Side-chain replacements in a minibinder against Cas2

The target was the CRISPR-associated endoribonuclease Cas2 from Thermoprotei: MIVIVAYDISDEDRRGRLRRYLRRLGLARVNRSVYAGPGTATTAELVAERAKEIVEEGDSVFVIVVREDEYQRAHVFDGRDYYIVSERKYEVY

The starting binder had 92 residues: GEAERRLAEARRFFQRTVAHAQAQIEGAEALGTEKGRTFVRDLRAAIRRYRESDLPYDTKIAALQVANVKTMDSLGESPESAAIDAHLESVQ

Backbone model:
């Protein structure tokens, strides 16, 4: 399974606390506000519990668990590049 | 077949979870403190436990992630936790 975390946190300190936690879980940065990596429903619960400690009014955190084959069908726009995740197979860790 | 492919994927993700824990150990070893040595000992024990376990790989992944976070939380706000975080950022 793949855990995907998207957040919208304006405060620099609270945003940094969440990012550090996501890296400690072993999730990798997808873009400025999105992390993804190996995990399960337990991983998603850990993120949700930590997010409760961090978020304040106006903040949002979104956590979902998907199958790896579903994640591999994701569309990515990265500046000038467009690709589907499965098209970059040799970099899938 | 499909079952073999799913097993290989799960094994690969467990190996990535182990490699991540090893990177945390590298960060902690850099300081040479007693608190860092305790962190390293505890996390190495967790890695060994789940490598030697016959649990499903998805269960091992979640269990090792829990161990990573709990061991990091035990450091609190410390030079050790800062060194580990900095190391993780540098090896990404």
């Amino acid at each position: 399974m793949i855990v995907i975390v998207a957040y919208d946190i304006s405060d620099e300190d609270r945003r940094g606390r969440l990012r550090r936690y996501l890296r400690r879980l072993g999730l990798a940065r997808v873009n400025r506000s999105v992390y993804a990596g190996p995990g399960t429903a337990t991983t998603a619960e850990l993120v949700a519990e930590r997010a409760k400690e961090i978020v304040e009014e106006g903040d949002s955190v979104f956590v979902i668990v998907v199958r790896e084959d579903e994640y591999q069908r994701a569309h990515v726009f990265d500046g000038r590049d467009y690709y589907i995740v499965s098209e970059r197979k040799y970099e899938v860790y | 077949g499909e079952a073999e492919r799913r097993l290989a994927e799960a094994r690969r993700f467990f190996q990535r979870t182990v490699a991540h824990a090893q990177a945390q150990i590298e960060g902690a070893e850099a300081l040479g403190t007693e608190k860092g040595r305790t962190f390293v000992r505890d996390l190495r024990a967790a890695i060994r436990r789940y490598r030697e376990s016959d649990l499903p790989y998805d269960t091992k992944i979640a269990a090792l992630q829990v161990a990573n976070v709990k061991t990091m939380d035990s450091l609190g706000e410390s030079p050790e936790s800062a060194a580990i975080d900095a190391h993780l950022e540098s090896v990404q």

The site on the target comprised a helix and loop spanning Arg20 to Gly26, a patch around Ile2 and Pro38, the stretch from Thr40 to Leu46, and acidic Glu68. The binder faced it with helices 1, 3 and 4. Nothing was measured experimentally; all structures and binding effects were computed. Each variant was made from the best design so far, called the template, and compared with it. Replacements always refer to the binder.

Phe13Trp + Gln65Tyr changed a helix 1 ring lying against target Ile2, Pro38 and Glu68, and a helix 3 amide hydrogen-bonded to target Thr43 and the backbone of Leu25 and Pro38. The pair was predicted to weaken binding greatly. No reliable bound arrangement emerged. The larger rings may not have fitted, but their effects could not be separated.

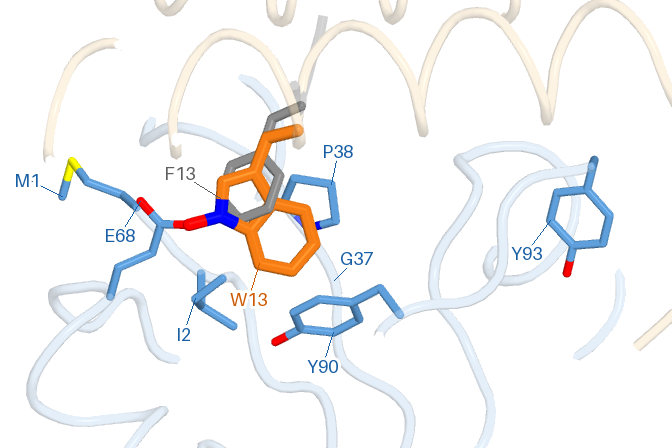
Phe13Trp, with the old side chain gray, the new one orange and target residues, including Ile2, Pro38 and Glu68, blue. Each close-up shows one of several predicted models, with close polar atoms joined by dashes; the text goes by what most predictions agree on, which may be fewer bonds.

Arg12Trp + Val69Phe replaced a helix 1 arginine salt-bridged to target Glu68 and a helix 3 valine resting on target Tyr21 and Leu25. The modelled complex was looser than with the template. Trp12 met target Tyr90 and Tyr93, while Phe69 touched target Tyr21 and Arg50. Losing either the salt bridge or the Leu25 contact could have been responsible.

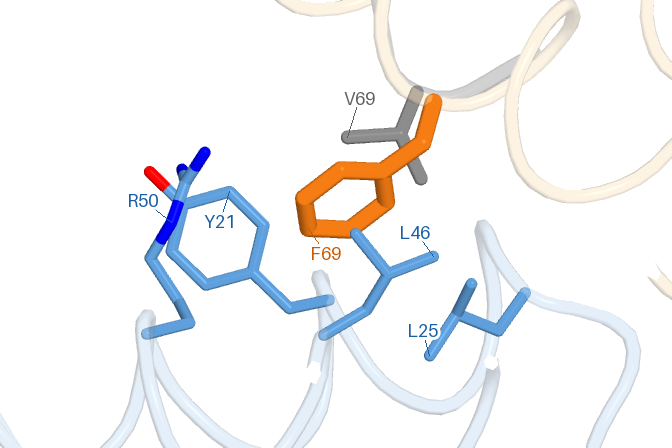
Val69Phe with target Tyr21, Leu25, Leu46 and Arg50.

Val69Phe + Met72Glu combined the same valine replacement with one at a helix 3 methionine that lay against target Arg24. This sequence was predicted to bind more loosely. Glu72 formed a salt bridge with that arginine, but Phe69 again lacked contact with target Leu25, suggesting that the added charge pair could not offset poorer packing.

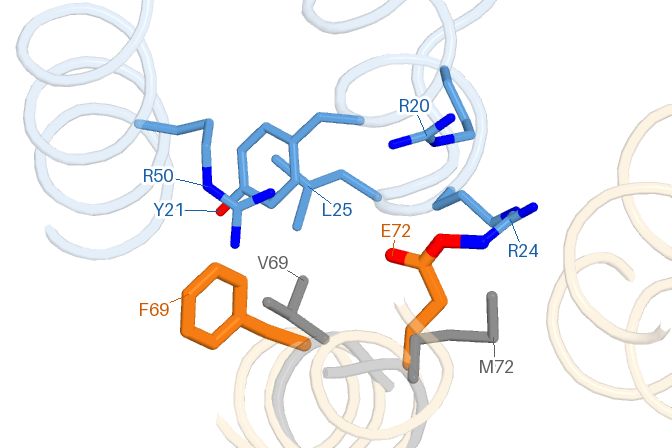
Val69Phe + Met72Glu with target Tyr21, Arg24, Leu25 and Arg50.

Asn68Arg + Asp73Val altered two helix 3 residues, the first grazing target Arg24 and the second lacking a stable partner. Together they strongly disfavored predicted binding, and the binder could not be placed with confidence. Adding a positive charge and removing a negative one near target Arg24 and Arg50 may have been electrostatically costly.

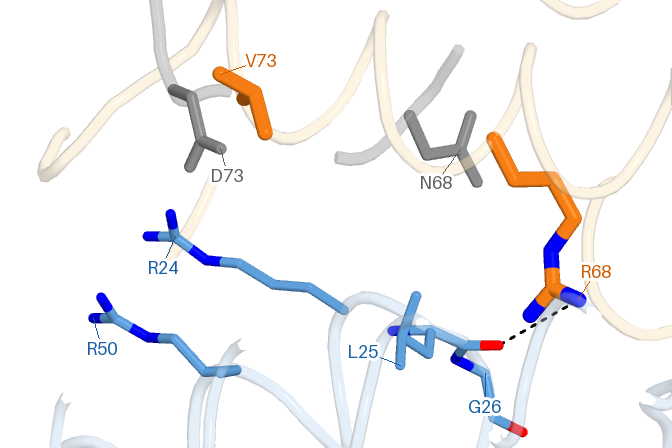
Asn68Arg + Asp73Val with target Arg24, Leu25, Gly26 and Arg50.

Val69Tyr changed only the valine that touched target Tyr21 and Leu25. It weakened computed binding. Tyr69 kept both contacts, but binder Gln65 lost its hydrogen bond to the target Leu25 backbone. The bulky ring probably disturbed the fit one helical turn away.

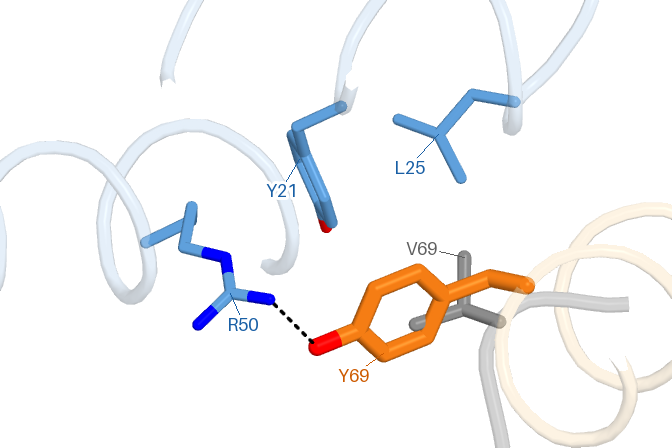
Val69Tyr with target Tyr21, Leu25 and Arg50.

Glu9Arg reversed the charge of a helix 1 residue that sat against target Glu68. The complex was predicted to be tighter, and this variant became the template. Arg9 only brushed Glu68, and binder Arg12 lost its salt bridge there, so relief of repulsion between the two glutamates was a likelier cause than direct attraction. Elsewhere, binder His20 and Gln24 gained hydrogen bonds to the target backbone, and binder Leu88 met target Arg24.

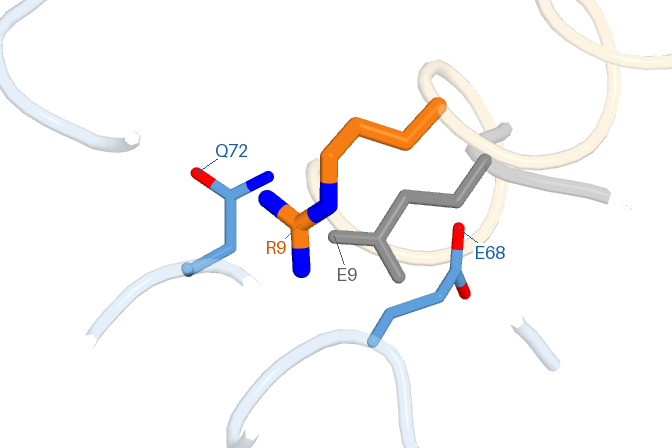
Glu9Arg with target Glu68 and Gln72.

Asn68Ile replaced a helix 3 amide that, in this template, hydrogen-bonded to the backbone of target Arg24. The sequence bound more tightly in the model and was carried forward. Ile68 made little contact with Arg24, binder Val69 reached target Leu46, and binder Asp73 lost a salt bridge to target Arg50. These contacts did not readily explain the gain.

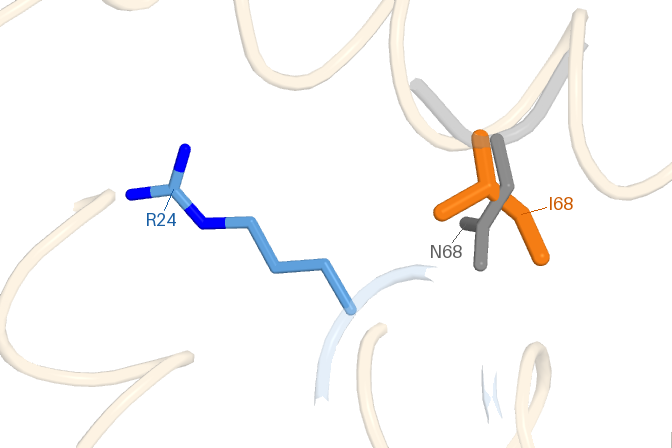
Asn68Ile with target Arg24.

Gln24Tyr + Val69Leu changed a helix 1 amide bonded to the target Arg24 backbone and the valine now touching target Tyr21, Leu25 and Leu46. The pair was predicted to disfavor binding. Both new side chains leaned on Arg24, and Leu69 kept the valine's partners, but the hydrogen bond disappeared and binder Leu88 lost contact with that arginine. Crowding around it was a possible cause.

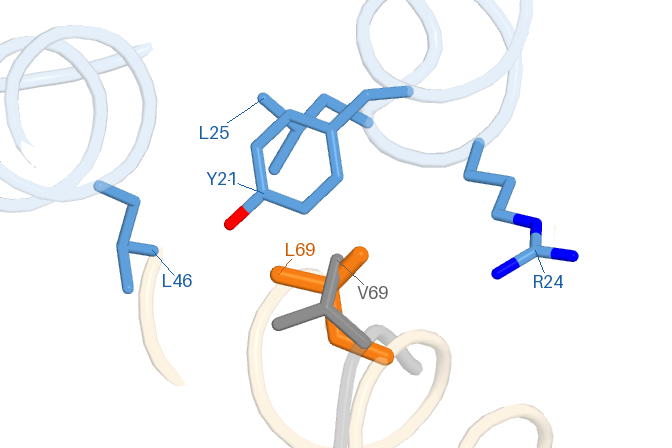
Val69Leu with target Tyr21, Arg24, Leu25 and Leu46.

Val66Lys put a charge at a helix 3 position adjoining target Leu46. It had essentially no effect on predicted binding and was not retained. Lys66 still touched the leucine, presumably through its hydrocarbon stem. Binder Asp73 regained its salt bridge to target Arg50, while other contacts lapsed.

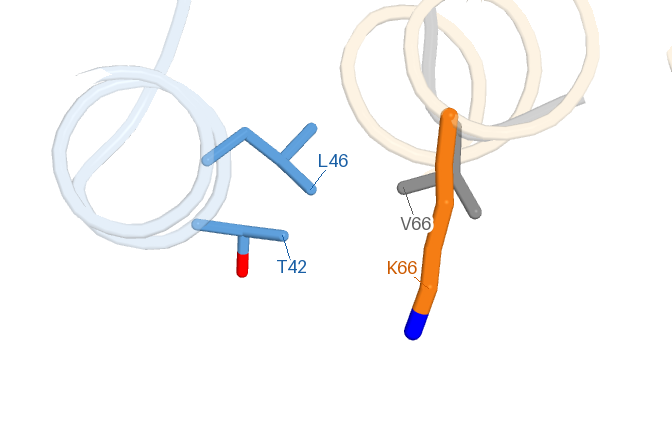
Val66Lys with target Thr42 and Leu46.

Ala62Tyr + Gln65Thr enlarged a helix 3 alanine facing target Thr40 and Thr42 and shortened the glutamine bonded to target Leu25, Pro38 and Thr43. The computed complex was far looser than with the template. Tyr62 touched Thr42, but Thr65 made none of the glutamine's hydrogen bonds, probably for lack of reach. Binder Asp58 and Ile61 also lost contacts, suggesting that this end of the helix was poorly seated.

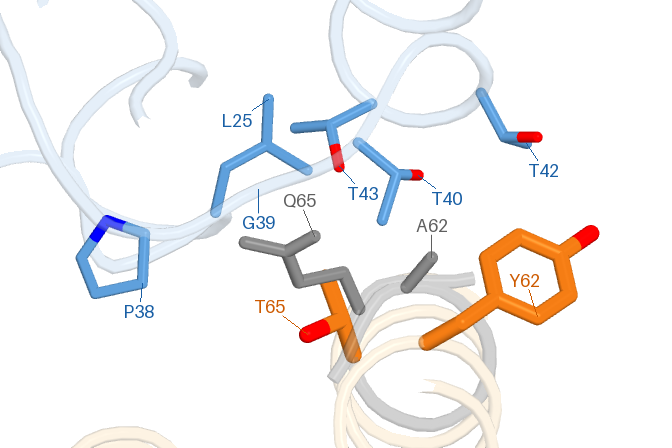
Ala62Tyr + Gln65Thr with target Leu25, Pro38, Thr40, Thr42 and Thr43.

Phe13Leu + His20Asn replaced two helix 1 rings, one against target Ile2, Pro38 and Glu68, the other bonded to the backbone of target Arg23, Arg24 and Gly26. The sequence was predicted to bind more tightly and became the template. Leu13 preserved the phenylalanine's contacts, while Asn20 kept the Arg23 bond and rested on Gly26. Smaller side chains may have fitted more easily, although no new contact explained the gain and neither replacement was examined alone.

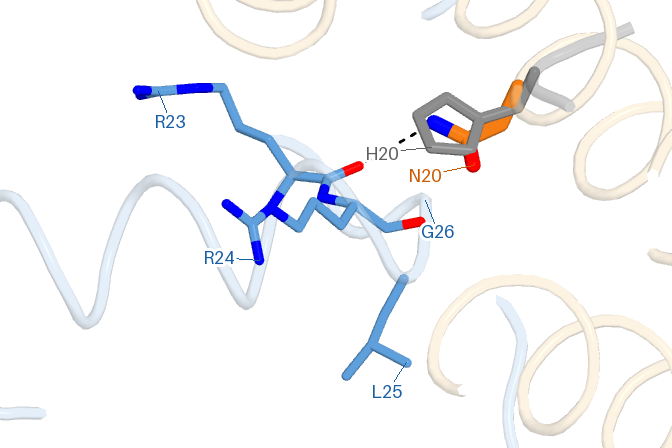
His20Asn with target Arg23, Arg24, Leu25 and Gly26.

Ala62Glu lengthened the helix 3 residue beside target Thr42. Its influence on modelled binding was roughly neutral, and the template kept alanine. Glu62 hydrogen-bonded to target Thr40 and Thr42, but the cost of stripping water from a carboxylate may have cancelled the benefit.

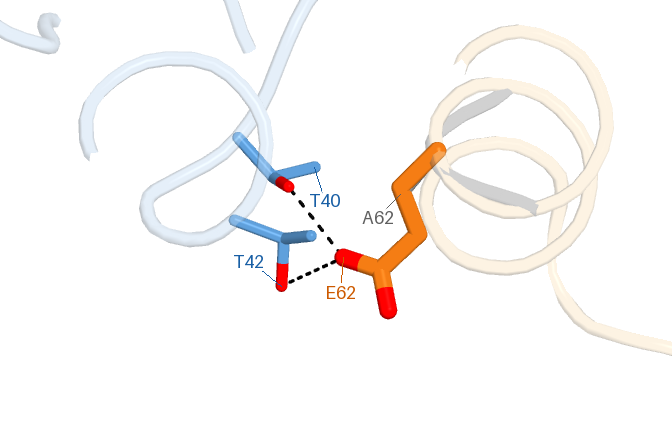
Ala62Glu with target Thr40 and Thr42.

Gln65Tyr + Ile68Asp replaced the glutamine linking target Leu25, Pro38 and Thr43, along with the isoleucine skirting target Arg24. The pair sharply weakened predicted binding. Tyr65 lay on target Thr43 and Leu46 without the former hydrogen bonds, and Asp68 hardly engaged Arg24. The binder shifted, and its Leu13 parted from target Ile2 and Glu68, consistent with the loss of a polar anchor.

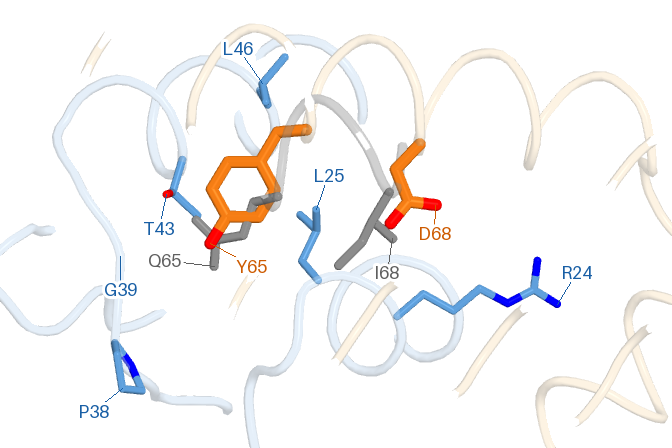
Gln65Tyr + Ile68Asp with target Arg24, Leu25, Pro38, Thr43 and Leu46.

Ile61Trp enlarged a helix 3 side chain resting on target Pro38. The complex was expected to be far looser than with the template. Trp61 spread across target Pro38, Gly39 and Thr40, but binder Leu13 lost target Ile2 and Glu68, and binder Asp58 lost its bond to the target Met1 backbone. The indole probably wedged the neighboring surfaces apart.

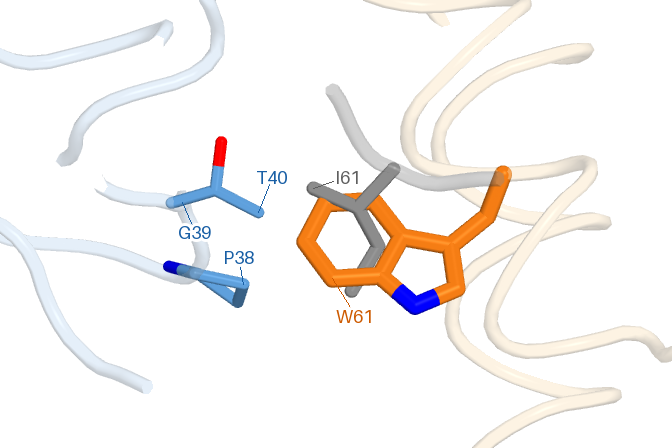
Ile61Trp with target Pro38, Gly39 and Thr40.

Ala19Ile added bulk at a helix 1 position with no persistent target contact. The sequence was predicted to bind about as tightly as the template and was not kept. Ile19 merely grazed target Tyr93, apparently burying too little surface to matter.

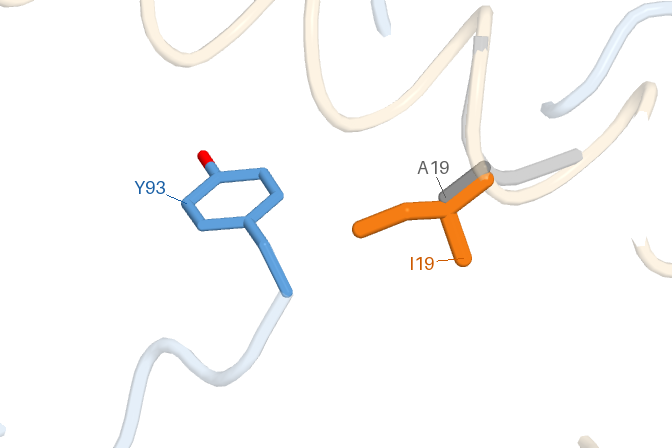
Ala19Ile with target Tyr93.

Gln65Leu exchanged the amide bonded to target Leu25, Pro38 and Thr43 for a nonpolar group of similar size. It disfavored computed binding. Leu65 still contacted Leu25 and Thr43, but its side chain could form no hydrogen bonds. This single replacement suggested that those bonds supplied something packing alone could not.

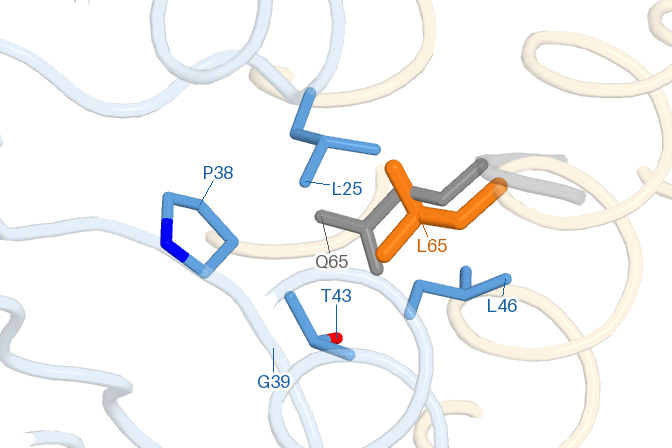
Gln65Leu with target Leu25, Pro38 and Thr43.

Gln24Tyr + Val69Met changed the glutamine bonded to the target Arg24 backbone and the valine against target Tyr21 and Leu25. The pair was predicted to weaken binding greatly. Met69 kept the valine's partners and, like Tyr24, pressed on Arg24, while the glutamine's bond and the contact from binder Leu88 to that arginine were lost. Crowding was again plausible, though the contacts did not explain why the loss was larger than with Gln24Tyr + Val69Leu.

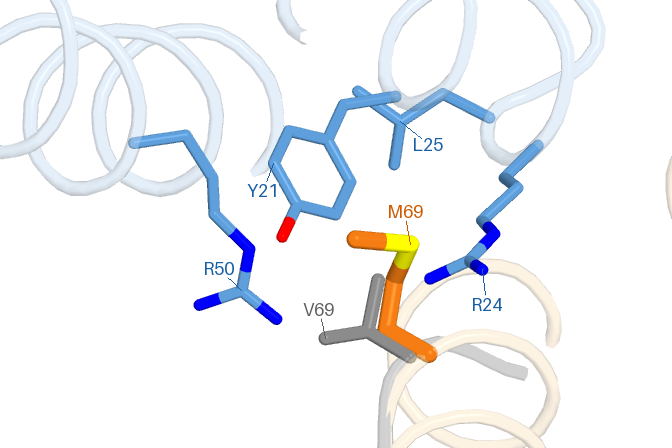
Val69Met with target Tyr21, Arg24, Leu25 and Arg50.

Ala10Arg replaced a helix 1 alanine that scarcely reached target Glu68. The modelled complex was about as tight as with the template, which stayed unchanged. Arg10 formed a salt bridge with the glutamate, but its value may have been offset by competing water and the cost of ordering a flexible side chain.

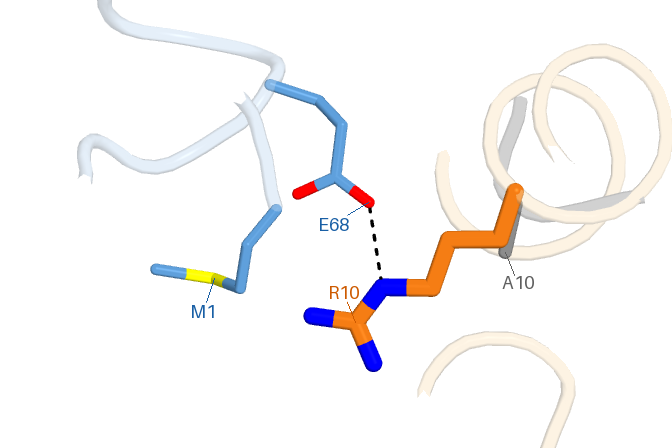
Ala10Arg with target Met1 and Glu68.

Arg6Phe + Arg16Met removed two helix 1 charges, the first without a regular target partner and the second lying on target Pro38. Predicted binding was nearly unchanged, and the pair was not adopted. Phe6 remained unengaged and Met16 kept the proline contact, which therefore seemed not to depend on charge.

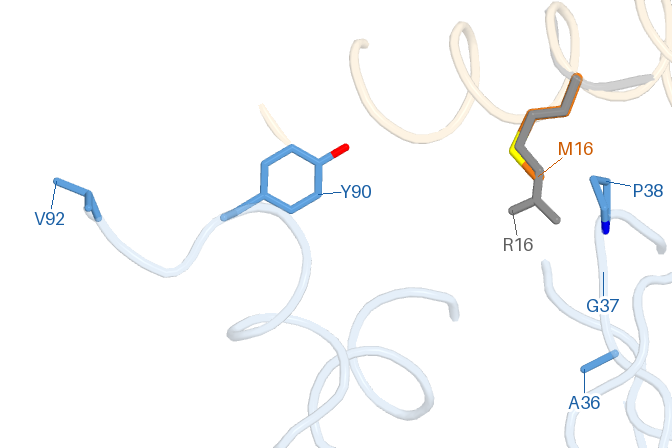
Arg16Met with target Gly37, Pro38, Tyr90 and Val92.

The best design carried Glu9Arg + Phe13Leu + His20Asn + Asn68Ile. Its interface was modelled with confidence, and it was predicted to bind far better than the starting binder. Its sequence was: GEAERRLARARRLFQRTVANAQAQIEGAEALGTEKGRTFVRDLRAAIRRYRESDLPYDTKIAALQVAIVKTMDSLGESPESAAIDAHLESVQ

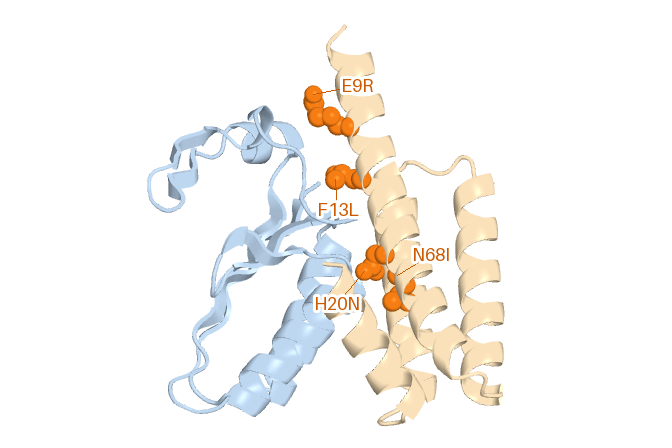
The whole final complex, with the target pale blue, the binder pale orange and the side chains that differ from the start shown as orange spheres.

Overall, the predictions favored a binder that hydrogen-bonded to the target's exposed backbone and surrounded those bonds with modestly sized nonpolar side chains. On helix 3, Gln65 linked target Leu25, Pro38 and Thr43, and every variant lacking it fared worse. Beside it, binder Ile61 suited target Pro38 and binder Val69 suited target Tyr21 and Leu25. Isoleucine was preferred to asparagine at binder position 68, for unclear reasons. On helix 1, the predictions favored arginine over glutamate at position 9, near target Glu68, and the combination of Leu13 against target Ile2 and Pro38 with Asn20 at the target Arg23 backbone. Binder Gln24, Met72, Asp85 and Leu88 engaged target Arg24 through a backbone hydrogen bond, packing and a salt bridge.

The predictions argued against tryptophan at binder position 61 and against larger residues at 69, although only tyrosine was examined there alone. Tyrosine at 24 or 62 and charged residues at 68 appeared only in unfavorable pairs, so their own costs remained uncertain. The replacements tried at binder positions 6, 10, 16, 19 and 66, like glutamate at 62, changed little. Added contacts did not by themselves improve predicted binding, and bulk that displaced existing ones tended to weaken it.